This target offers an antibody a mostly helical surface, where greasy side chains sit among acidic, basic and amide ones. A binder has to bury nonpolar surface against the first kind without stranding the polar groups around them, and it must match charge with opposite charge. A loop that does one of these jobs well can easily spoil the other. The target is an LXG domain-containing protein from Ligilactobacillus, possibly only one domain of it; LXG domains are best known from bacterial toxins exported by type VII secretion.

Target: MRRVNVNQYLGAINNVLDSTQKMSAKMDPYFNIFRSALNDDEEIEAEDYQATQVSFGEGVKQYQTNLTTLEKAQAPAQLIGVHRNLIAHYREFVKGCEAMNASIDYQDHQVDRKQFDAAEKAQETAMDKVNRSVQKIIRGLHLA

The binder is an antibody Fv, with a heavy chain variable domain (HC) and a light chain variable domain (LC). Numbering runs sequentially along each chain as shown, not by an antibody scheme.

Starting Fv: VH: EVQLQESGPSLVKPSQTLSLTCSVTGDPYLLDAWSWIRKFPGNKLEYMGYISFSGNTQYHPSLKSRISITRDTSKNQYYLQLNSVTTEDTATYYCASYNLDVWGAGTTVTVSS VL: DIVLTQSPATLSVTPGDSVSLSCRASQSIKKFLHWYQQKSHESPRLLIKYAKVRESGIPSRFSGSGSGTDFTLSINSVETEDFGMYFCQQSINDVLTFGGGTKLEIK

The predicted pose of the binder on its target:
């Protein structure tokens, strides 16, 4: 019984982690185009705005799906607290991604620099906390 | 800062299995994937494959029948096995981050009788 | 497999010259093209990611351009430390491939 529940739980965690990594890799070119242009005060081309809108839209959707997967996962009793923290931190990551997407005016080709910068920091901070929560879960499952 | 170091034998006989270890140190991102690449004499680079933290692997199709990439997350170590080697497998072997932005120093493996 | 063709195979230049290295993909790889430098007895060093984004710590004399199938690495005013091999690499799919390389050597 306990061994089967652990495998189902770990499977859900691993699916979210792999999905997050794969989607982040697909979005990374567009994040780097915007970050580089903002740092160098350069114009961003219309086609890059269009491609970023598609990519970031898909990314937010995937991350929202991942959050739902975490919310539905059934943690072992001894890990319920750590799992709730993981959900909270992943939710902050999703909010950071949504805020970054919202910082870009895809119609007028403008970027709210302050919101973009804040959203980047929020995502980084949230993902650090996600990583620490995952580490606690792995140790609690004795998979170290 | 993340550091990668390859280790293993420098000489392997034909038909044997080549086994290499990648040790990851520093402050690694726990959710990263790690790649193996090799450089042949003549400066040709070949991507061999990767393993994610969750254990999912992807292999170059030409190697799929002979390659195995595994891990030990408790040691932050990642392993390459290449079966049934020939002299054509003589190369410098590198491990690297998934995005190939951090590379190990490389280890040269000669396949010879 | 996506084939990356680099040209020329060798560039012989004098320090202070400006050069361009070419990488052409057999099919569109959008902006998923990266440039590496490898000096003798060293590991490859990432210079430019996603066609034009300079990696942190890379001198501004290095720049990249292109999208789709045709890509260029430019070195403005080559320095003696720049001699070595240059490789392009694509990451549009999980079967990553490298170009054959361009050797930048002193004239």
């Amino acid at each position: 019984m306990r061994r089967v529940n652990v495998n189902q739980y770990l499977g859900a965690i691993n699916n979210v982690l792999d999905s997050t990594q794969k989607m982040s890799a697909k979005m990374d070119p567009y994040f780097n185009i915007f970050r580089s242009a903002l740092n160098d005060d350069e114009e961003i081309e219309a086609e890059d705005y269009q491609a970023t809108q598609v990519s970031f839209g898909e990314g937010v959707k995937q991350y929202q799906t991942n959050l739902t997967t975490l919310e539905k996962a059934q943690a072992p009793a001894q890990l319920i607290g750590v799992h709730r923290n993981l959900i909270a931190h992943y939710r902050e990551f999703v909010k950071g991604c949504e805020a970054m997407n919202a910082s870009i005016d895809y119609q007028d080709h403008q970027v709210d620099r302050k919101q973009f910068d804040a959203a980047e920091k929020a995502q980084e901070t949230a993902m650090d906390k996600v990583n620490r929560s995952v580490q606690k879960i792995i140790r609690g499952l004795h998979l170290a | 800062e993340v550091q990668l170091q390859e280790s293993g034998p420098s000489l392997v006989k034909p038909s044997q299995t080549l086994s290499l270890t990648c040790s990851v140190t520093g402050d690694p991102y726990l959710l990263d994937a790690w790649s193996w690449i090799r450089k042949f004499p003549g400066n040709k680079l070949e991507y061999m494959g990767y393993i994610s933290f969750s254990g999912n692997t992807q292999y170059h199709p030409s190697l799929k029948s002979r390659i195995s990439i595994t891990r030990d997350t408790s040691k932050n170590q990642y392993y390459l096995q290449l079966n049934s080697v020939t002299t054509e497998d003589t190369a410098t072997y590198y491990c690297a981050s998934y995005n190939l932005d951090v590379w190990g120093a490389g280890t040269t493996v000669t396949v010879s009788s | 497999d996506i084939v990356l063709t680099q040209s020329p195979a060798t560039l012989s230049v004098t320090p202070g010259d400006s050069v361009s290295l070419s990488c052409r993909a057999s099919q569109s790889i959008k902006k998923f093209l990266h440039w590496y430098q490898q000096k003798s007895h060293e590991s490859p060093r990432l210079l430019i990611k996603y066609a034009k984004v300079r990696e942190s710590g890379i001198p501004s004399r290095f720049s990249g351009s292109g999208s789709g199938t045709d890509f260029t690495l430019s070195i403005n005013s080559v320095e003696t430390e720049d001699f070595g091999m240059y490789f392009c690499q694509q990451s549009i799919n999980d079967v990553l491939t490298f170009g054959g390389g361009t050797k930048l050597e002193i004239k």

Nothing here was measured in a laboratory: the structures and the effects on binding are all computational predictions.

In the starting model, CDR-H1 lies along the target's helices, with HC Y29 against N131, HC L30 against Q135 and HC L31 against L17 and M127. In CDR-H2, HC F53 rests on I138, while HC S54 and HC N56 both hydrogen-bond to D18. The light chain covers the neighboring region: LC F32 sits on P29, LC Y50 reaches D28, P29 and N32, and LC K31 and LC D94 form salt bridges with D48 and K22. Each round below changes one or two residues of the parent sequence, meaning the best design so far.

The first round combines HC L31Y and HC A33Q, both in CDR-H1. L31 lies against target L17 and M127, while A33 only grazes Q21. With both substitutions, the modelled interaction gets weaker, and the parent sequence stays as it was. Neither new side chain settles into a position the model can be trusted on. One possible reason is that both substitutions bring polar groups into a partly nonpolar setting, but the pair can't show which one does the harm.

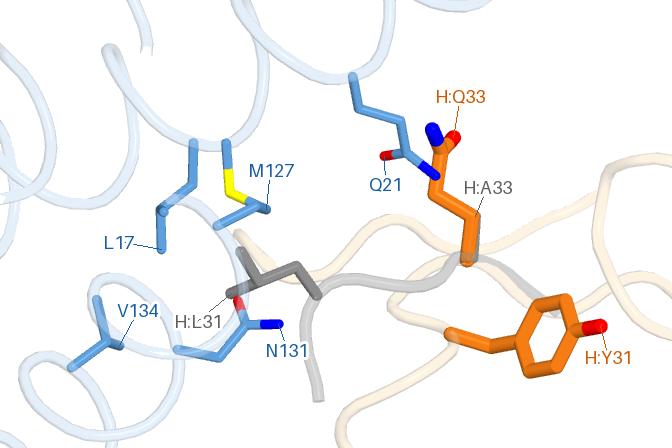
HC L31Y and HC A33Q laid onto the earlier design's pose, near target L17, Q21, M127, N131 and V134, with old side chains in gray, new ones in orange and target residues in blue. Dashes in these pictures mark polar contacts in a single prediction; some don't hold up in repeat predictions, and the text doesn't count them.

The next round makes a single substitution in CDR-H1, HC L30V. The leucine's main neighbor is Q135, a polar partner for a greasy side chain. Here the modelled interaction gets much stronger, and L30V enters the parent sequence. V30 now lies against L17, N131 and V134, and its backbone hydrogen-bonds to N131. Nearby, HC Y29 gains a hydrogen bond to D128 and HC L31 gains contact with Q21. The likely reason is that the smaller valine finds nonpolar company in L17 and V134, which the leucine lacked.

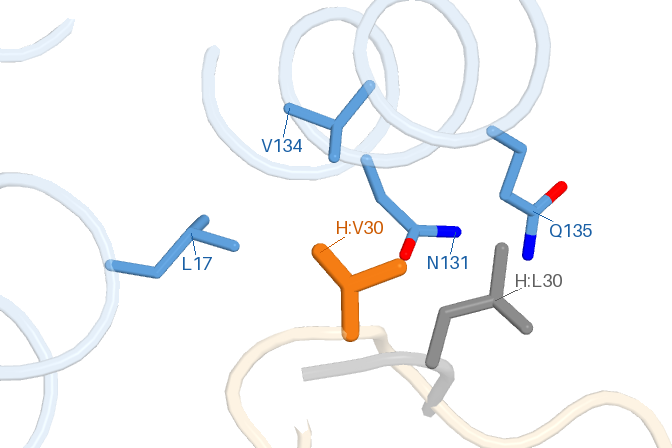
HC L30V with target residues L17, N131, V134 and Q135.

HC L31P and HC F53W come together in the following round, one in CDR-H1 and the other in CDR-H2. In the current parent sequence, L31 touches L17, T20, Q21 and M127, and F53 touches L17 and I138. The modelled interaction gets much weaker with this pair, so neither substitution is kept. W53 actually makes more contacts than the phenylalanine did, reaching N14, L17, V134 and I138. P31, however, is left with N131 alone, HC V30 loses both its contact and its backbone hydrogen bond to N131, and the bond from HC Y29 to D128 disappears. Proline's small, rigid ring probably suits this stretch of CDR-H1 poorly, though the tryptophan can't be cleared of blame.

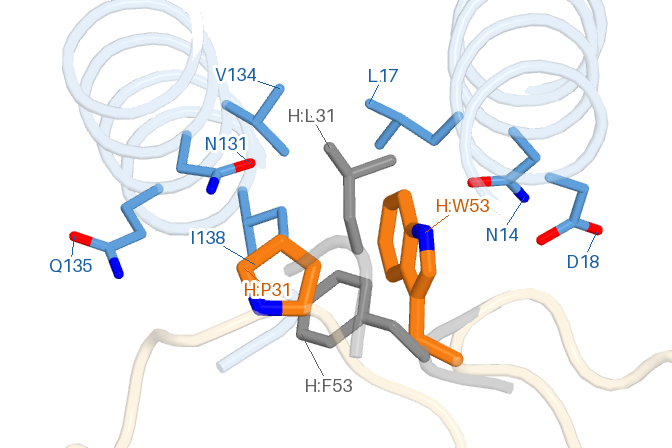
HC L31P and HC F53W among target residues N14, L17, D18, N131, V134, Q135 and I138.

Position 31 changes again, now as HC L31F, paired with LC F32M in CDR-L1. The leucine still touches L17, T20, Q21 and M127, and LC F32 rests on P29. The modelled interaction gets stronger, and both substitutions join the parent sequence. F31 keeps L17, T20 and M127 and exchanges Q21 for V130, while LC M32 stays on P29. An aromatic ring offers more nonpolar surface than leucine, which may explain the gain, but the two changes were never separated.

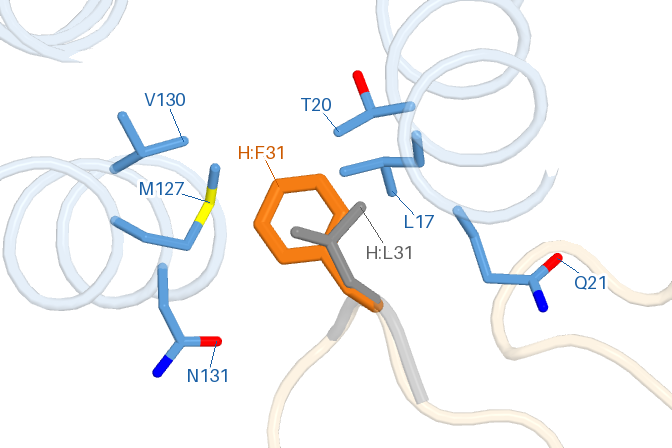
HC L31F with target residues L17, T20, Q21, M127, V130 and N131.

LC I92V is a small trim in CDR-L3, at a residue with no steady contact to the target. The modelled interaction stays about the same, and the parent sequence is unchanged. V92 has no steady contact either, so a neutral result is unsurprising.

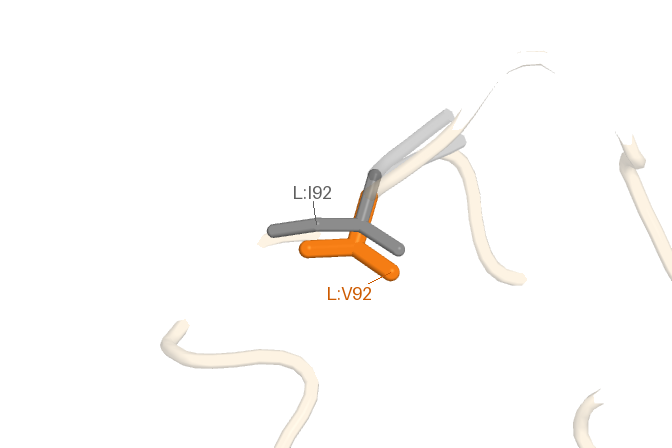
LC I92V, with no target residue close enough to be drawn.

Another round joins HC S54R in CDR-H2 to LC Y50F in CDR-L2. S54 touches N14 and hydrogen-bonds to D18; LC Y50 lies against D28, P29 and N32 and hydrogen-bonds to D28. With the pair in place, the modelled interaction gets much weaker, and the parent sequence stands. This happens even though R54 forms a salt bridge with D18, hydrogen-bonds to N15 and still touches N14. LC F50 keeps its three neighbors but, lacking the hydroxyl, loses the bond to D28. The whole pose also shifts: HC V30 leaves L17 for Q135, and HC F31 loses T20 and V130, while small gains appear at HC F53 and LC K52. Perhaps the large arginine buys its new bonds at the expense of the nonpolar contacts in CDR-H1.

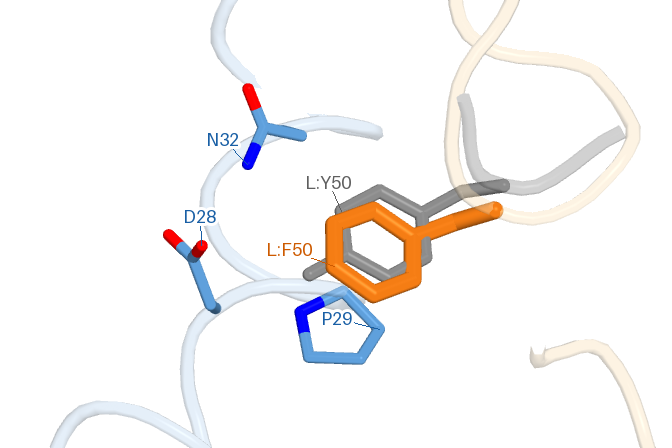
LC Y50F with target residues D28, P29 and N32.

HC N56Y places an aromatic residue in CDR-H2, where the asparagine hydrogen-bonds to D18. The modelled interaction is essentially unchanged, and the parent sequence keeps N56. Y56 only brushes D18 and K22, and the hydrogen bond is gone. That bond seems to count for little in the prediction, possibly because HC S54 also bonds to D18.

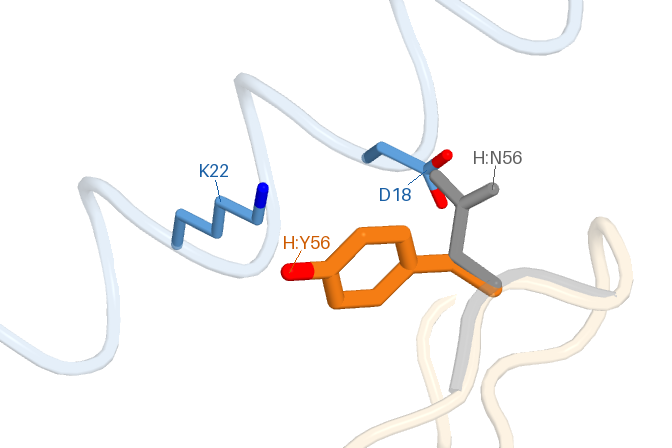
HC N56Y with target residues D18 and K22.

In CDR-H3, HC Y98K swaps an aromatic residue for a charged one. Y98 has only marginal contact with Q21 and A25. The modelled interaction holds level, and Y98 remains. K98 keeps a faint touch on Q21 and nothing more, which fits a position at the edge of the interface.

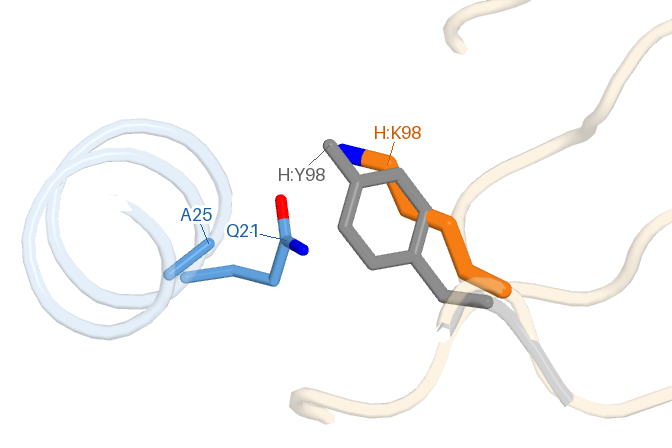
HC Y98K with target residues Q21 and A25.

HC P28L returns to CDR-H1, where the proline lightly meets Q135. There is no real change in the modelled interaction, and P28 stays. Locally the leucine looks busier, resting on Q135 while its backbone hydrogen-bonds to N131 and Q135. Elsewhere, HC Y29 loses its contact with D128, hydrogen bond included, and HC N56 loses its bond to D18. The likeliest reading is that gains and losses cancel.

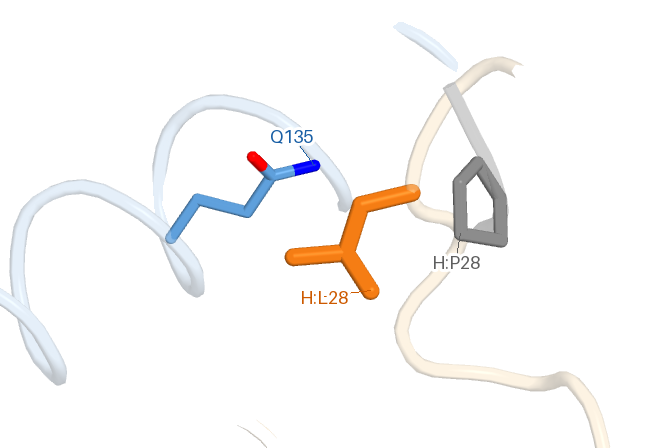
HC P28L with target residue Q135.

Next come HC Y29S in CDR-H1 and LC K30L in CDR-L1. Y29 touches M127, D128 and N131 and hydrogen-bonds to D128, whereas LC K30 has no steady contact with the target. The modelled interaction gets stronger, and both substitutions pass into the parent sequence. Yet S29 merely grazes N131, and LC L30 touches nothing steadily. The contacts therefore don't explain the gain, and the pair doesn't reveal which change brings it.

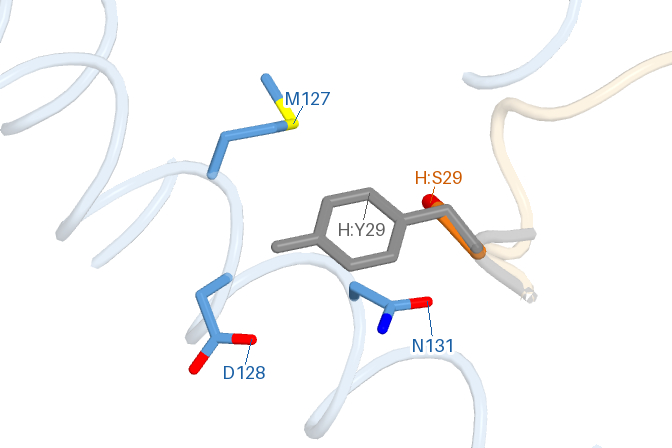
HC Y29S with target residues M127, D128 and N131.

HC S54N and LC Y50M revisit two positions together. S54 still touches N14 and bonds to D18, and LC Y50 still bonds to D28 while lying against D28, P29 and N32. The modelled interaction gets weaker, and the parent sequence is retained. The side chain of N54 stays by N14 and hydrogen-bonds to its backbone, but no longer to D18. LC M50 touches P29 and I33 and can't replace the tyrosine's bond to D28. HC F53 also loses L17, despite new contacts from HC Y98 to A25 and LC K49 to N32. Losing hydrogen bonds to two acidic residues at once is a plausible cause.

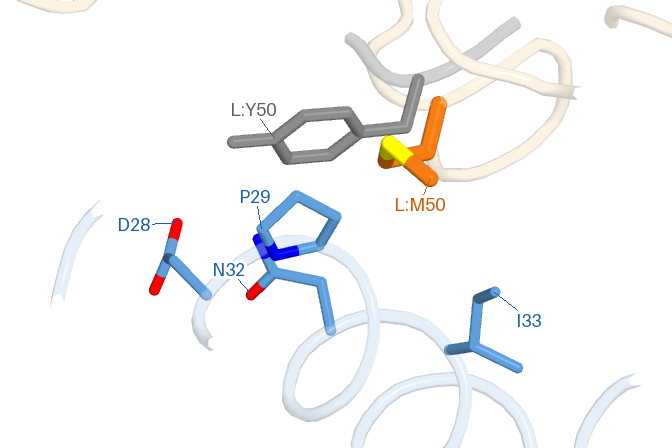
LC Y50M with target residues D28, P29, N32 and I33.

HC N56S shortens the side chain that hydrogen-bonds to D18. The modelled interaction comes out about even, and N56 is kept. S56 makes only slight contact with D18, so, as with tyrosine here, the lost bond carries little predicted cost.

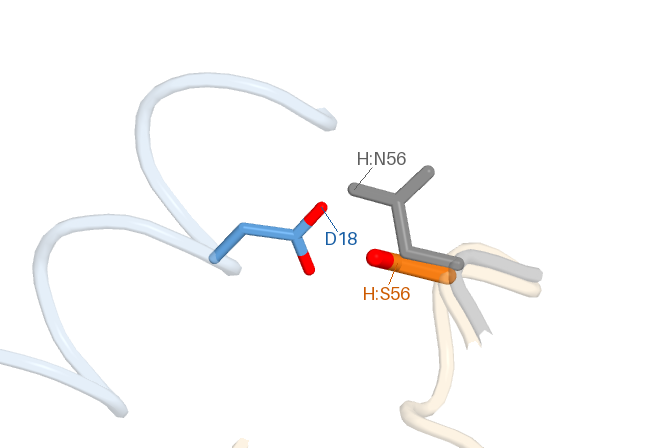
HC N56S with target residue D18.

HC S54D changes position 54 alone, replacing the serine that touches N14 and hydrogen-bonds to D18. The modelled interaction gets much weaker, and the serine stays. D54 has no position the model supports with confidence. Like charges repel, so an aspartate facing D18 is a likely source of the trouble.

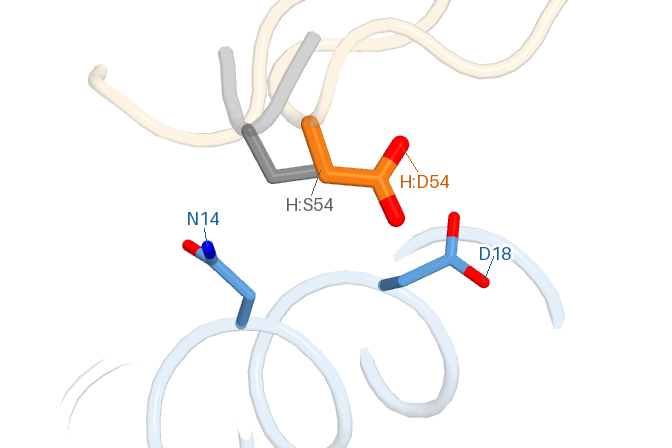
HC S54D with target residues N14 and D18.

HC Y50I, in CDR-H2, removes a tyrosine that hydrogen-bonds to K22. The modelled interaction barely moves, and the parent sequence keeps Y50. I50 has no steady contact with the target, which suggests that the bond to K22 adds little to the prediction.

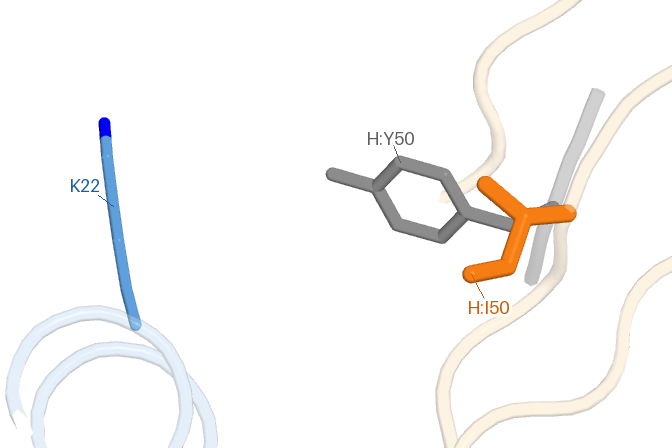
HC Y50I with target residue K22.

HC Y50N is then combined with HC Y98W. Y50 again bonds to K22, and Y98 again only skims Q21 and A25. The modelled interaction remains about the same, and neither substitution is adopted. N50 finds no steady partner, while W98 settles against A25. Any small benefit from the tryptophan may be offset by the lost bond, but the pair can't settle that.

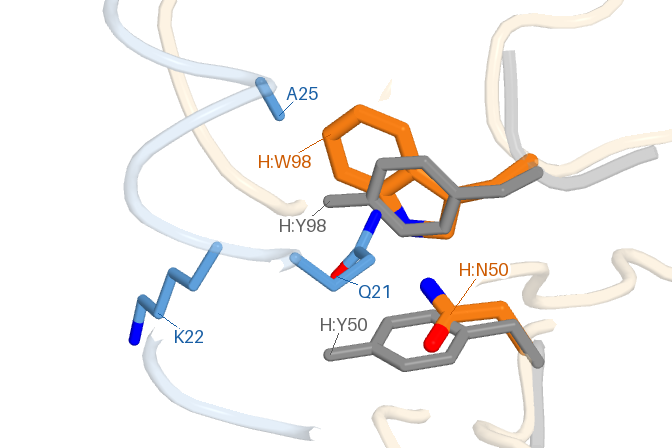
HC Y50N and HC Y98W with target residues Q21, K22 and A25.

The best design is therefore the parent sequence as it stood after HC Y29S and LC K30L joined it. It differs from the starting Fv by HC Y29S, L30V and L31F and LC K30L and F32M, and its modelled interaction is much stronger than the starting one.

Final Fv: VH: EVQLQESGPSLVKPSQTLSLTCSVTGDPSVFDAWSWIRKFPGNKLEYMGYISFSGNTQYHPSLKSRISITRDTSKNQYYLQLNSVTTEDTATYYCASYNLDVWGAGTTVTVSS VL: DIVLTQSPATLSVTPGDSVSLSCRASQSILKMLHWYQQKSHESPRLLIKYAKVRESGIPSRFSGSGSGTDFTLSINSVETEDFGMYFCQQSINDVLTFGGGTKLEIK

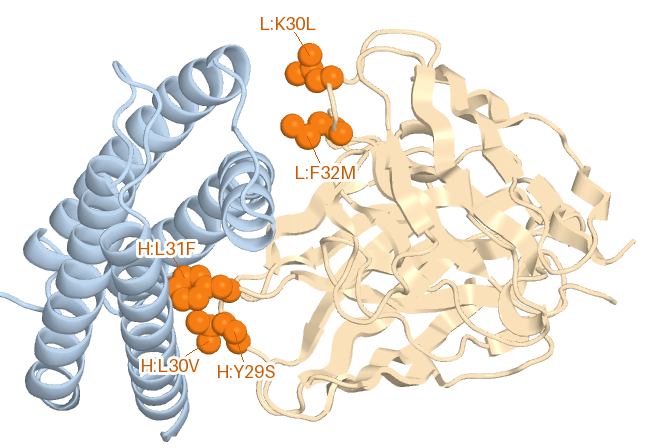
The whole final complex, with the target in pale blue, the binder in pale orange and the side chains that differ from the start as orange spheres.

What the predictions favor is a nonpolar CDR-H1 core set against the target's helices. At HC 30, a compact valine suits L17 and V134 better than leucine does, and this is the clearest lesson because the substitution was made alone. HC 31 seems to want a large nonpolar side chain, with phenylalanine meeting L17, T20, M127 and V130. Tyrosine and proline both appeared there in weaker designs, but every change at this position had a partner. Serine at HC 29 belongs to a favorable pair, for reasons the contacts leave open.

Around the acidic residues, the predictions favor small, neutral hydrogen-bonding groups. HC S54 fits between N14 and D18, and aspartate there is best avoided. Arginine and asparagine also look unpromising, though both were tested alongside changes at LC 50. That light chain position appears to want tyrosine, which combines an aromatic face for P29 with a hydrogen bond to D28; phenylalanine and methionine lose the bond, again only in paired tests.

HC 28, 50, 56 and 98 and LC 92 tolerate the changes tried, so they offer freedom more than predicted gain. The salt bridges from HC D27 to R132 and from LC K31 to D48 match opposite charges and are sensible to keep, although neither was tested. The broader caution is that a new bond, even a salt bridge, is no bargain if it accompanies a shift that loosens CDR-H1.